A Minibinder Against a Nucleoside 2-Deoxyribosyltransferase-like Protein

A single lysine, held in a loop, stands out on this binding site, because most of what surrounds it is apolar: leucines, valines, a proline and a methionine, with tyrosines at one side. The target is a nucleoside 2-deoxyribosyltransferase-like protein from Flavobacteriaceae, and the sequence shown may be one domain of it. The binder is a minibinder of 63 residues. Its structures and its rankings alike are computed estimates drawn from predicted interfaces, and nothing here has been measured.

Target sequence: MIYTSTNKLPKKEKGKEYFFLAGSIDYHLQSNWRQEIINKTGSSVHFFDPTRIDHNELSNFKMKEHIKWELDALHISDKIILNFLPNAKSPISLVELGMYVSTSKLIVICPNEFYQSRYIKVLCNKHKTSIFNTINQAVQYLSENYETYN

Starting design: MSPPPRMLRTPEGEAEFFYLLGQLVEALREPDPEKRRQKIEEIASQYDDELREAALEVLRFFQ

Folding the sequences together gives this model.
Amino acid sequence: MIYTSTNKLPKKEKGKEYFFLAGSIDYHLQSNWRQEIINKTGSSVHFFDPTRIDHNELSNFKMKEHIKWELDALHISDKIILNFLPNAKSPISLVELGMYVSTSKLIVICPNEFYQSRYIKVLCNKHKTSIFNTINQAVQYLSENYETYN
Amino acid sequence: MSPPPRMLRTPEGEAEFFYLLGQLVEALREPDPEKRRQKIEEIASQYDDELREAALEVLRFFQ
């Protein structure tokens, strides 16, 4: 199941994994990287998707509710997937890397085309954070690991 | 006013700044003031003075 900030956060089910989909939105019509990860992942995985179309129109109260939902979803997630887009500087994603780099849950997807990919790879290596060049590599790694627990 | 830090004038400096800022924002979540101060100092001491001062100035608005 896919949970957004308009959904109540679940009580976690045994035998299910919960992945938080962090990272920038690709506004190009040709692909949605979150949907690609969801489509390539087995039915035993649930997702937290923090994106909202109306994000810039939220009242202060609704924004506070959204932030609380994000923090609670990050807390209960088993993995945090942080995806970097090849054609953007992604300052928010770099802040997110700094926030999550010390957690054991972080999985980074950073294509070679990202302008700072070499820097990101050095940071991940230093912190022993798993990093992959492609979505396919990351999904394959995750499926092997959560299937081992079954 | 003061010129922008030299680190923000290059793509590499900008990336390092945002990564540092993220680490400091996460450190602010520590509820114990002394442990919070120690975490901030440990993180910030790894960066040169100009980048450190720029990031700490921004961090003040989160406190």

The lysine is K89 of the target. In the starting model, the binder's first helix lies across the site and supplies all the main contacts. Its E14 forms a salt bridge with K89, P11 rests against Y115, and A15 touches Q116 and Y119, with E16 also on Y119. Further along, F18 meets P91 and V95, while Y19 reaches L97, G98, V101 and L123 and hydrogen-bonds to H127. Q23 lies against G98, and E26 against M99. This design is the first baseline. Each mutant below is made from the baseline of the moment, which changes only when a mutant ranks higher.

The first mutant carries E26A, on the first helix, and it ranks higher than the baseline. Both the glutamate and the alanine touch the target's M99. A likely reason for the gain is that a charged side chain gains little from an apolar methionine, whereas a small apolar one suits it. Nearby, the binder's R29 now hydrogen-bonds to the backbone of M99, although E16 loses its contact with Y119. E26A is carried forward.

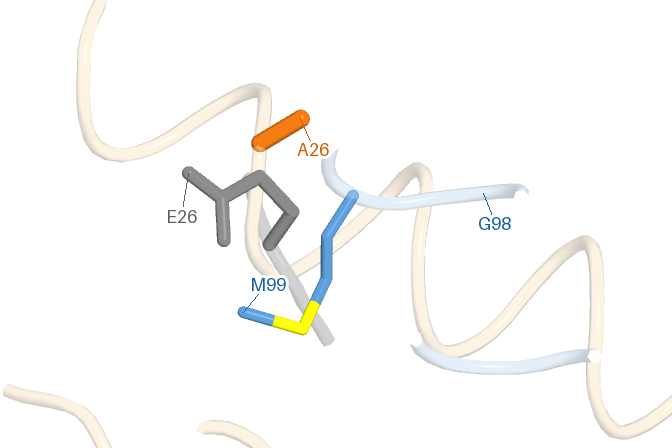
E26A beside the target's G98 and M99, with the old side chain in gray, the new one in orange and the target's residues in blue. Dashes in these pictures mark polar contacts in a single prediction; only those that persist from model to model count as bonds in the text.

The next mutant combines L21R and Q23W, on the first helix, with F62M, on the third. It ranks far lower. In the baseline, L21 only grazes V95, Q23 hydrogen-bonds to the backbone of G98 and lies against that residue, and F62 rests on L71. The mutant's interface is not predicted with confidence, so its new contacts cannot be read. Placing a charged arginine near apolar V95 may be part of the trouble, but the three mutations are not separated. The baseline stays.

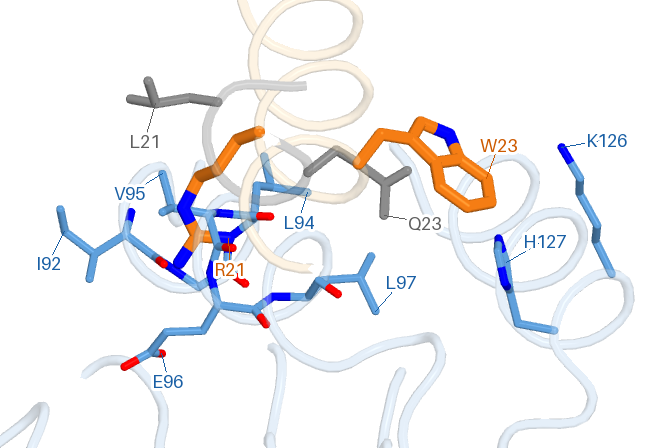
L21R and Q23W, laid onto the earlier design's pose, near V95, L97 and H127 of the target.

S2P, in the leading loop, comes together with A15M and F18H on the first helix, and this mutant ranks higher. Position 2 has no lasting contact with the target before or after. M15 adds L94 to the contacts with Q116 and Y119, and H18 keeps P91 and V95 while also gaining L94. The longer apolar side chain at 15 probably helps by covering more of this surface, though the gain belongs to the three mutations jointly. Other contacts shift too: P11's backbone now hydrogen-bonds to Q116, E14 adds a hydrogen bond to Y115, and L21 settles against V95, while Y19 loses L97 and V101 and Q23 loses G98. All three mutations join the baseline.

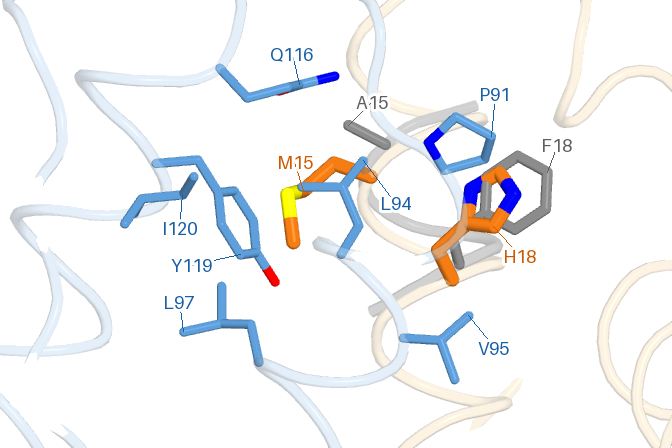
A15M and F18H against P91, L94, V95, Q116 and Y119 of the target.

Y19W, G22Q and V25Y all fall on the first helix, and together they rank far lower. In the baseline Y19 sits against G98 and L123, G22 lightly brushes V95, G98 and M99, and V25 lies on M99. The mutant's pose is too uncertain to show what replaces these contacts. Each mutation adds bulk, so crowding against the target is a plausible cause, but which of the three matters most is unknown. None is kept.

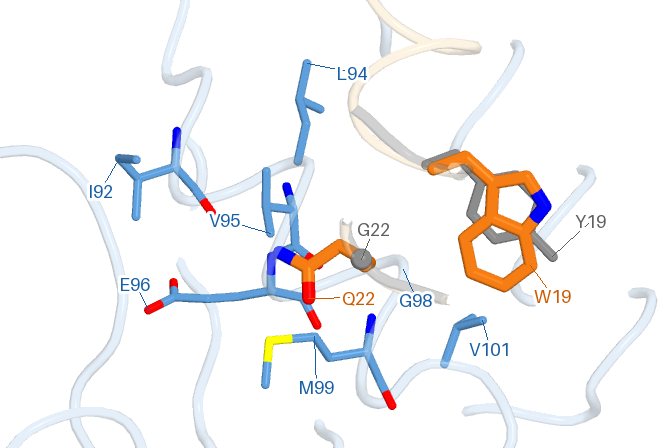
Y19W and G22Q, laid onto the earlier design's pose, near V95, G98 and M99 of the target.

With E14S and H18M, two changes on the first helix, the mutant ranks far lower. E14 gives up its salt bridge with K89 and its hydrogen bond to Y115, and S14 merely skims Y115. M18 holds the same three neighbors as H18: P91, L94 and V95. The loss of a negative charge opposite the lysine is the likelier explanation, since serine is uncharged, but H18M may also contribute. The baseline is unchanged.

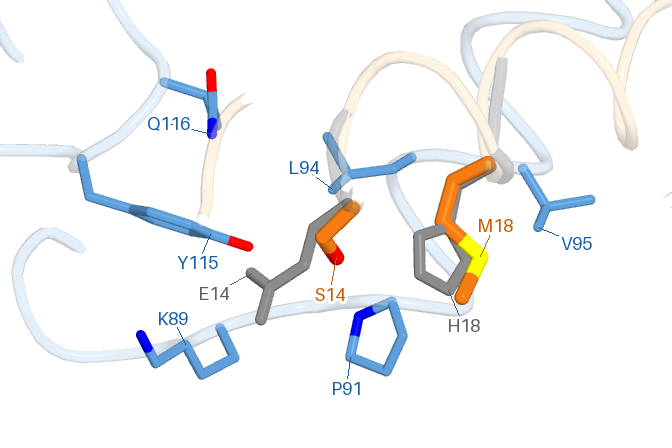
E14S and H18M near K89, P91, L94, V95 and Y115 of the target.

P4L, in the leading loop, and E12R, at the start of the first helix, give a mutant that ranks level with the baseline. Residue 4 makes no lasting contact in either form. E12 and R12 both touch Q116 only lightly, so even a reversal of charge leaves the modelled interface much as it was. Neither mutation is carried forward.

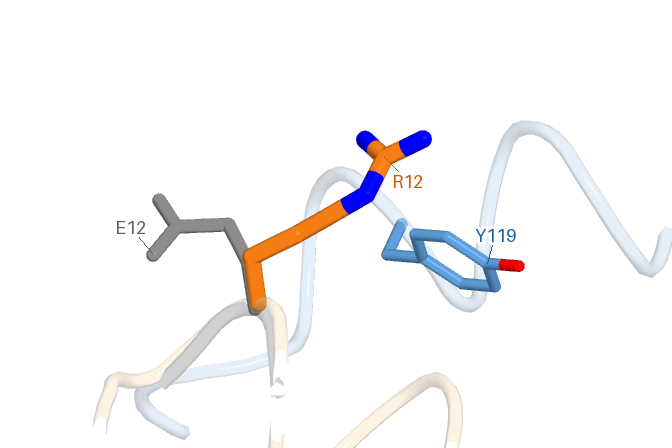
E12R, with Y119 of the target nearby.

H18F and A26V, on the first helix, join F61L, on the third, and the mutant ranks far lower. F18 retains P91, L94 and V95, and V26 remains on M99. F61, by contrast, rests on I67 in the baseline, and L61 has no lasting contact there. M15 gains I120 and Y19 regains V101, but these additions do not rescue the ranking. The lost contact at 61 may matter, though the contacts alone do not account for so large a fall. The baseline stays.

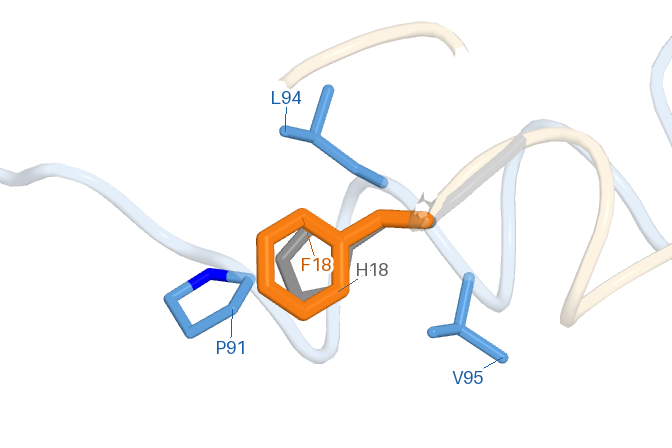
H18F against P91, L94 and V95 of the target.

L8V, a single mutation in the leading loop, ranks far lower. Neither leucine nor valine at this position has a lasting contact with the target. Elsewhere, P11's backbone loses its hydrogen bond to Q116 and E14 loses its hydrogen bond to Y115, while Y19 regains L97 and V101 and Q23 regains G98. With contacts both lost and gained, the interface does not clearly explain the size of the drop. L8 is retained.

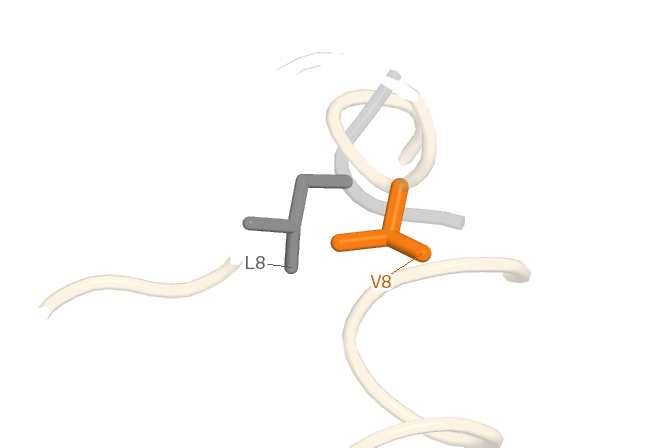
L8V in the leading loop, with no target residue close enough to be drawn.

L21M, on the first helix, and F61N, on the third, make a mutant that ranks lower. L21 sits firmly on V95, whereas M21 only grazes it. N61 loses the contact that F61 makes with I67, as might be expected when a polar side chain replaces a large apolar one. Either change could be responsible, and neither enters the baseline.

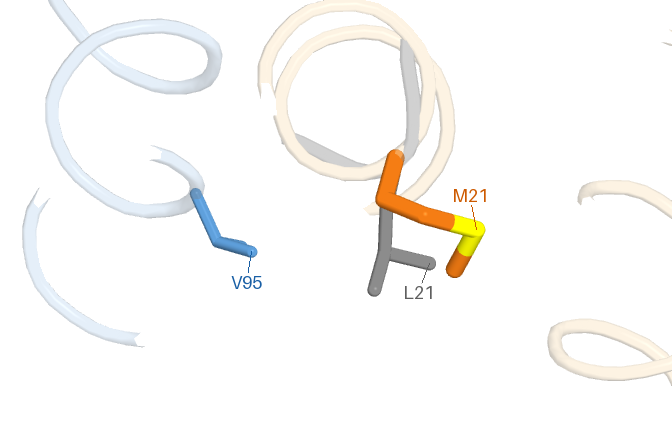
L21M beside V95 of the target, in the mutant that also carries F61N.

L21M also appears by itself, and this mutant ranks far lower. Here M21 does keep its contact with V95, so the contacts do not explain the result. Both side chains are apolar, which suggests that apolar character alone is not enough at this position. The comparison also informs the previous pair: L21M is harmful in the model without any help from F61N. Leucine remains in the baseline.

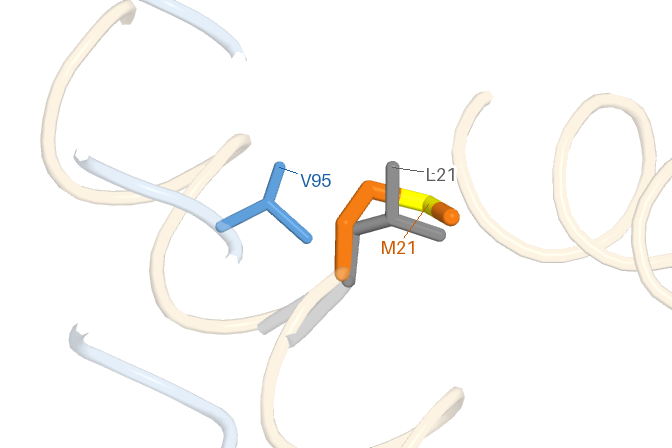
L21M as a single mutation beside V95 of the target.

M15Y and H18A, both on the first helix, give a mutant that ranks far lower. M15 touches L94, Q116 and Y119, but Y15 keeps only Y119. A18 holds L94 and V95 and loses P91, probably because alanine is too short to reach it. Reduced coverage at the two positions is a reasonable explanation, without showing which loss weighs more. The baseline keeps M15 and H18.

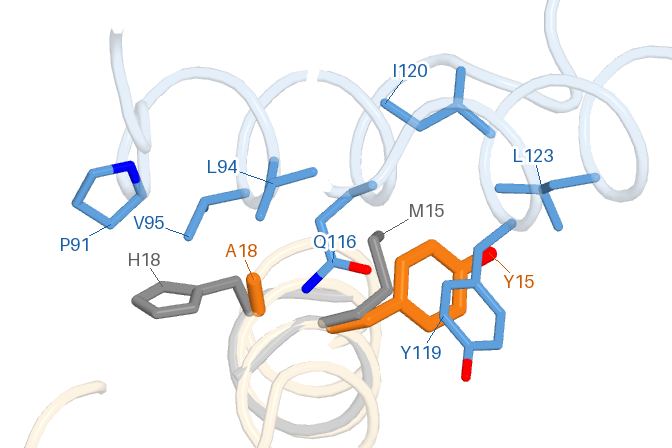
M15Y and H18A near P91, L94, V95, Q116 and Y119 of the target.

E12S and E14L, again on the first helix, rank far lower as a pair. S12 has the same faint touch on Q116 as E12. L14 has no lasting contact, so both the salt bridge with K89 and the hydrogen bond to Y115 disappear, and P11's backbone also lets go of Q116. Y19 regains L97 and V101, and Q23 regains G98. An apolar leucine cannot answer the lysine's charge, which probably costs more than those contacts return, though E12S is not ruled out as a contributor. Neither is kept.

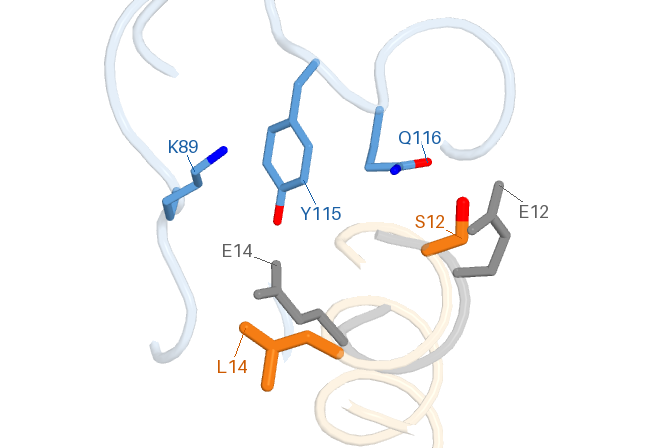
E12S and E14L near K89, Y115 and Q116 of the target.

R29Y, late in the first helix, and F61Y, on the third, produce a mutant that ranks level with the baseline. R29 hydrogen-bonds to Y100 in the baseline. Y29 does so too, adds a hydrogen bond to the backbone of L71, and rests against L71, H75, M99 and Y100. Meanwhile Y61 loses I67. The gains at 29 may offset the loss at 61, but the pair cannot settle that. The baseline stays as it is.

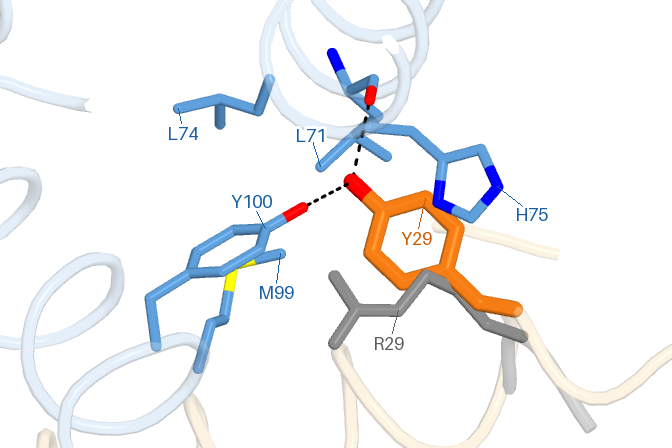
R29Y among L71, H75, M99 and Y100 of the target.

E12N, alone at the start of the first helix, ranks far lower. The glutamate has only a slight contact with Q116, and the mutant's pose is not predicted confidently enough to describe the asparagine's. The contacts therefore offer no explanation. Loss of negative charge is not a sufficient one either, since E12R ranks level in its own pairing. E12 remains.

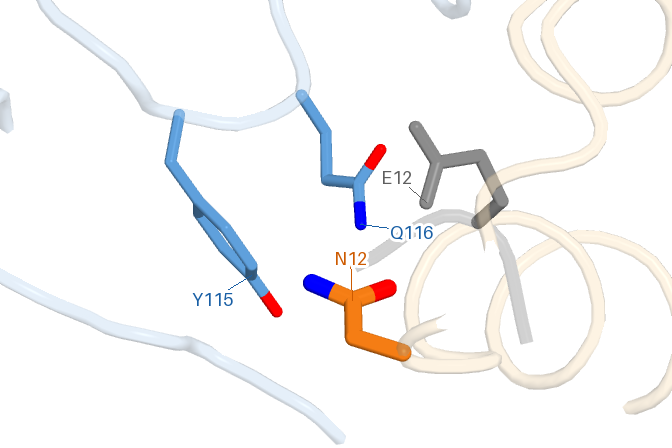
E12N, laid onto the earlier design's pose, near Y115 and Q116 of the target.

P11K and V25I, at either end of the first helix's contact surface, form a mutant that ranks higher. K11 preserves P11's contact with Y115 and the backbone hydrogen bond to Q116, and its side chain adds a hydrogen bond to the backbone of Y115. I25 stays on M99, as V25 does, with a slightly larger apolar side chain. The added polar contact at 11 may help, but the two mutations are never tested apart. Both are carried forward.

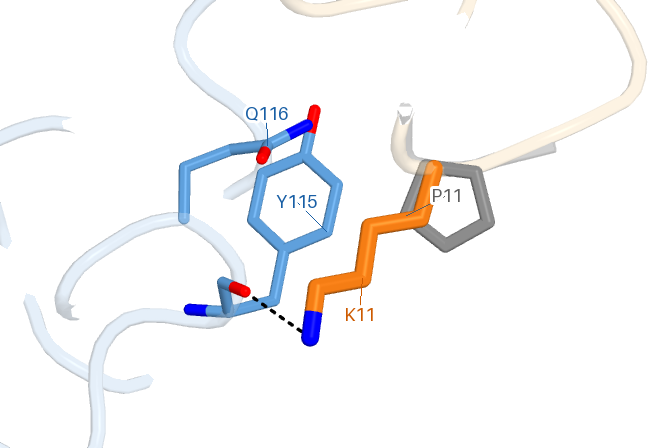
P11K beside Y115 and Q116 of the target.

M1N, at the very start of the chain, and Q46P, on the second helix, yield a mutant that ranks level with the baseline. Neither position has a lasting target contact in either form. K11 loses its hydrogen bond to the backbone of Y115, while Q23 gains one to the backbone of G98, an exchange that fits an even result. The mutations are not adopted.

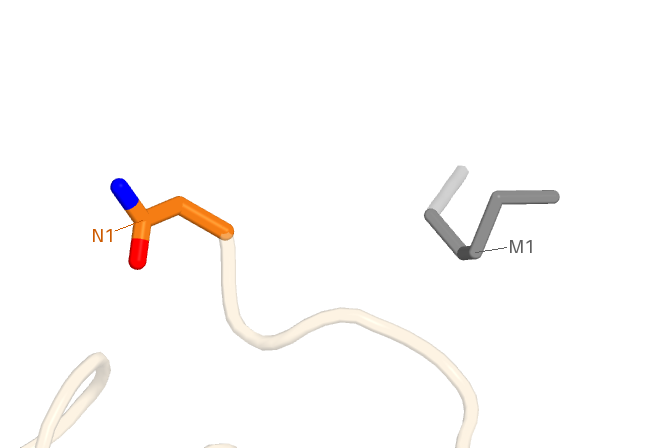
M1N, with the old binder laid onto the new pose and no target residue close enough to be drawn.

E14R and Y19L, on the first helix, are combined with F62M, on the third, and the mutant ranks far lower. The baseline has E14 paired with K89 and bonded to Y115, Y19 against G98 and L123, and F62 on L71. No dependable pose shows what follows. Arginine would bring a second positive charge toward K89, a likely source of repulsion, but the other two mutations could also do harm. The baseline is unchanged.

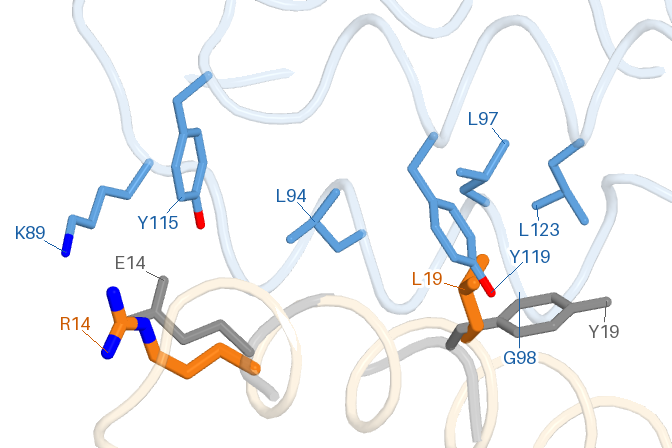
E14R and Y19L, laid onto the earlier design's pose, near K89, G98, Y115 and L123 of the target.

R6P, a lone mutation in the leading loop, ranks level with the baseline. Neither arginine nor proline has a lasting contact with the target here, which is consistent with the small effect. R6 stays.

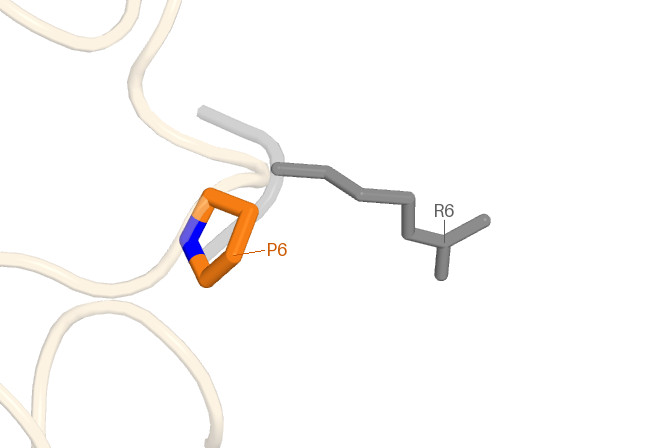
R6P in the leading loop, with the old binder laid onto the new pose and no target residue close enough to be drawn.

The best design is therefore the baseline that gained P11K and V25I. It also carries E26A, S2P, A15M and F18H, and it ranks far higher than the starting design, with a confidently predicted interface.

Final design: MPPPPRMLRTKEGEMEFHYLLGQLIAALREPDPEKRRQKIEEIASQYDDELREAALEVLRFFQ

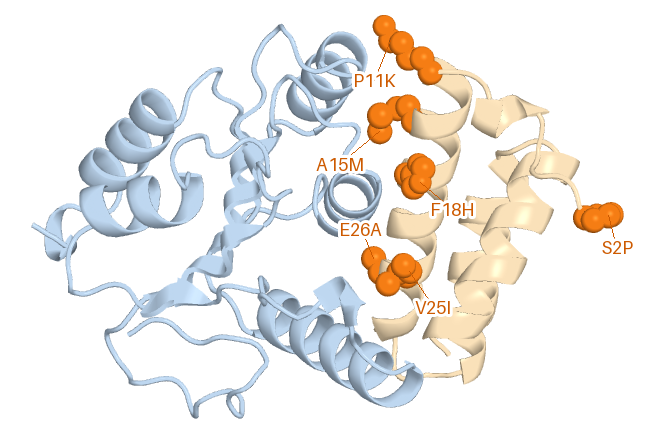
The whole final complex, with the target in pale blue, the binder in pale orange and the side chains that differ from the start as orange spheres.

What this target wants, as far as the predictions show, is a first helix with one acidic residue facing K89 and well-fitted, mostly apolar side chains along the rest. Position 14 favors glutamate. Serine, leucine and arginine there all belong to mutants that rank far lower, although always with other mutations. Position 15 favors methionine, which covers L94, Q116 and Y119. Tyrosine does less well in company with H18A.

Position 18 favors histidine against P91, L94 and V95. Methionine, phenylalanine and alanine all appear in far lower-ranking mutants, and because the first two keep the same contacts, the preference is not explained. Position 21 gives a firmer lesson: leucine is favored on V95, and even methionine alone ranks far lower. At 19, tyrosine is the safer choice, since tryptophan and leucine appear only in mutants that fall far behind.

Near M99, a small apolar residue is favored at 26, where alanine alone outranks glutamate, and isoleucine is acceptable at 25. Lysine at 11 can reach the backbone of Y115, but the ranking holds level when that bond is lost, so it should not be overvalued. On the third helix, F62 on L71 is worth keeping, with the caution that F62M is never tested alone. F61 on I67 looks more tolerant, since F61Y ranks level alongside R29Y.

The predictions advise against charge or excess bulk along the apolar stretch, and against losing the acid opposite K89. They also warn against judging a position by its contacts alone: L8V and E12N each rank far lower although the original residues touch the target little or not at all, while R6P changes almost nothing.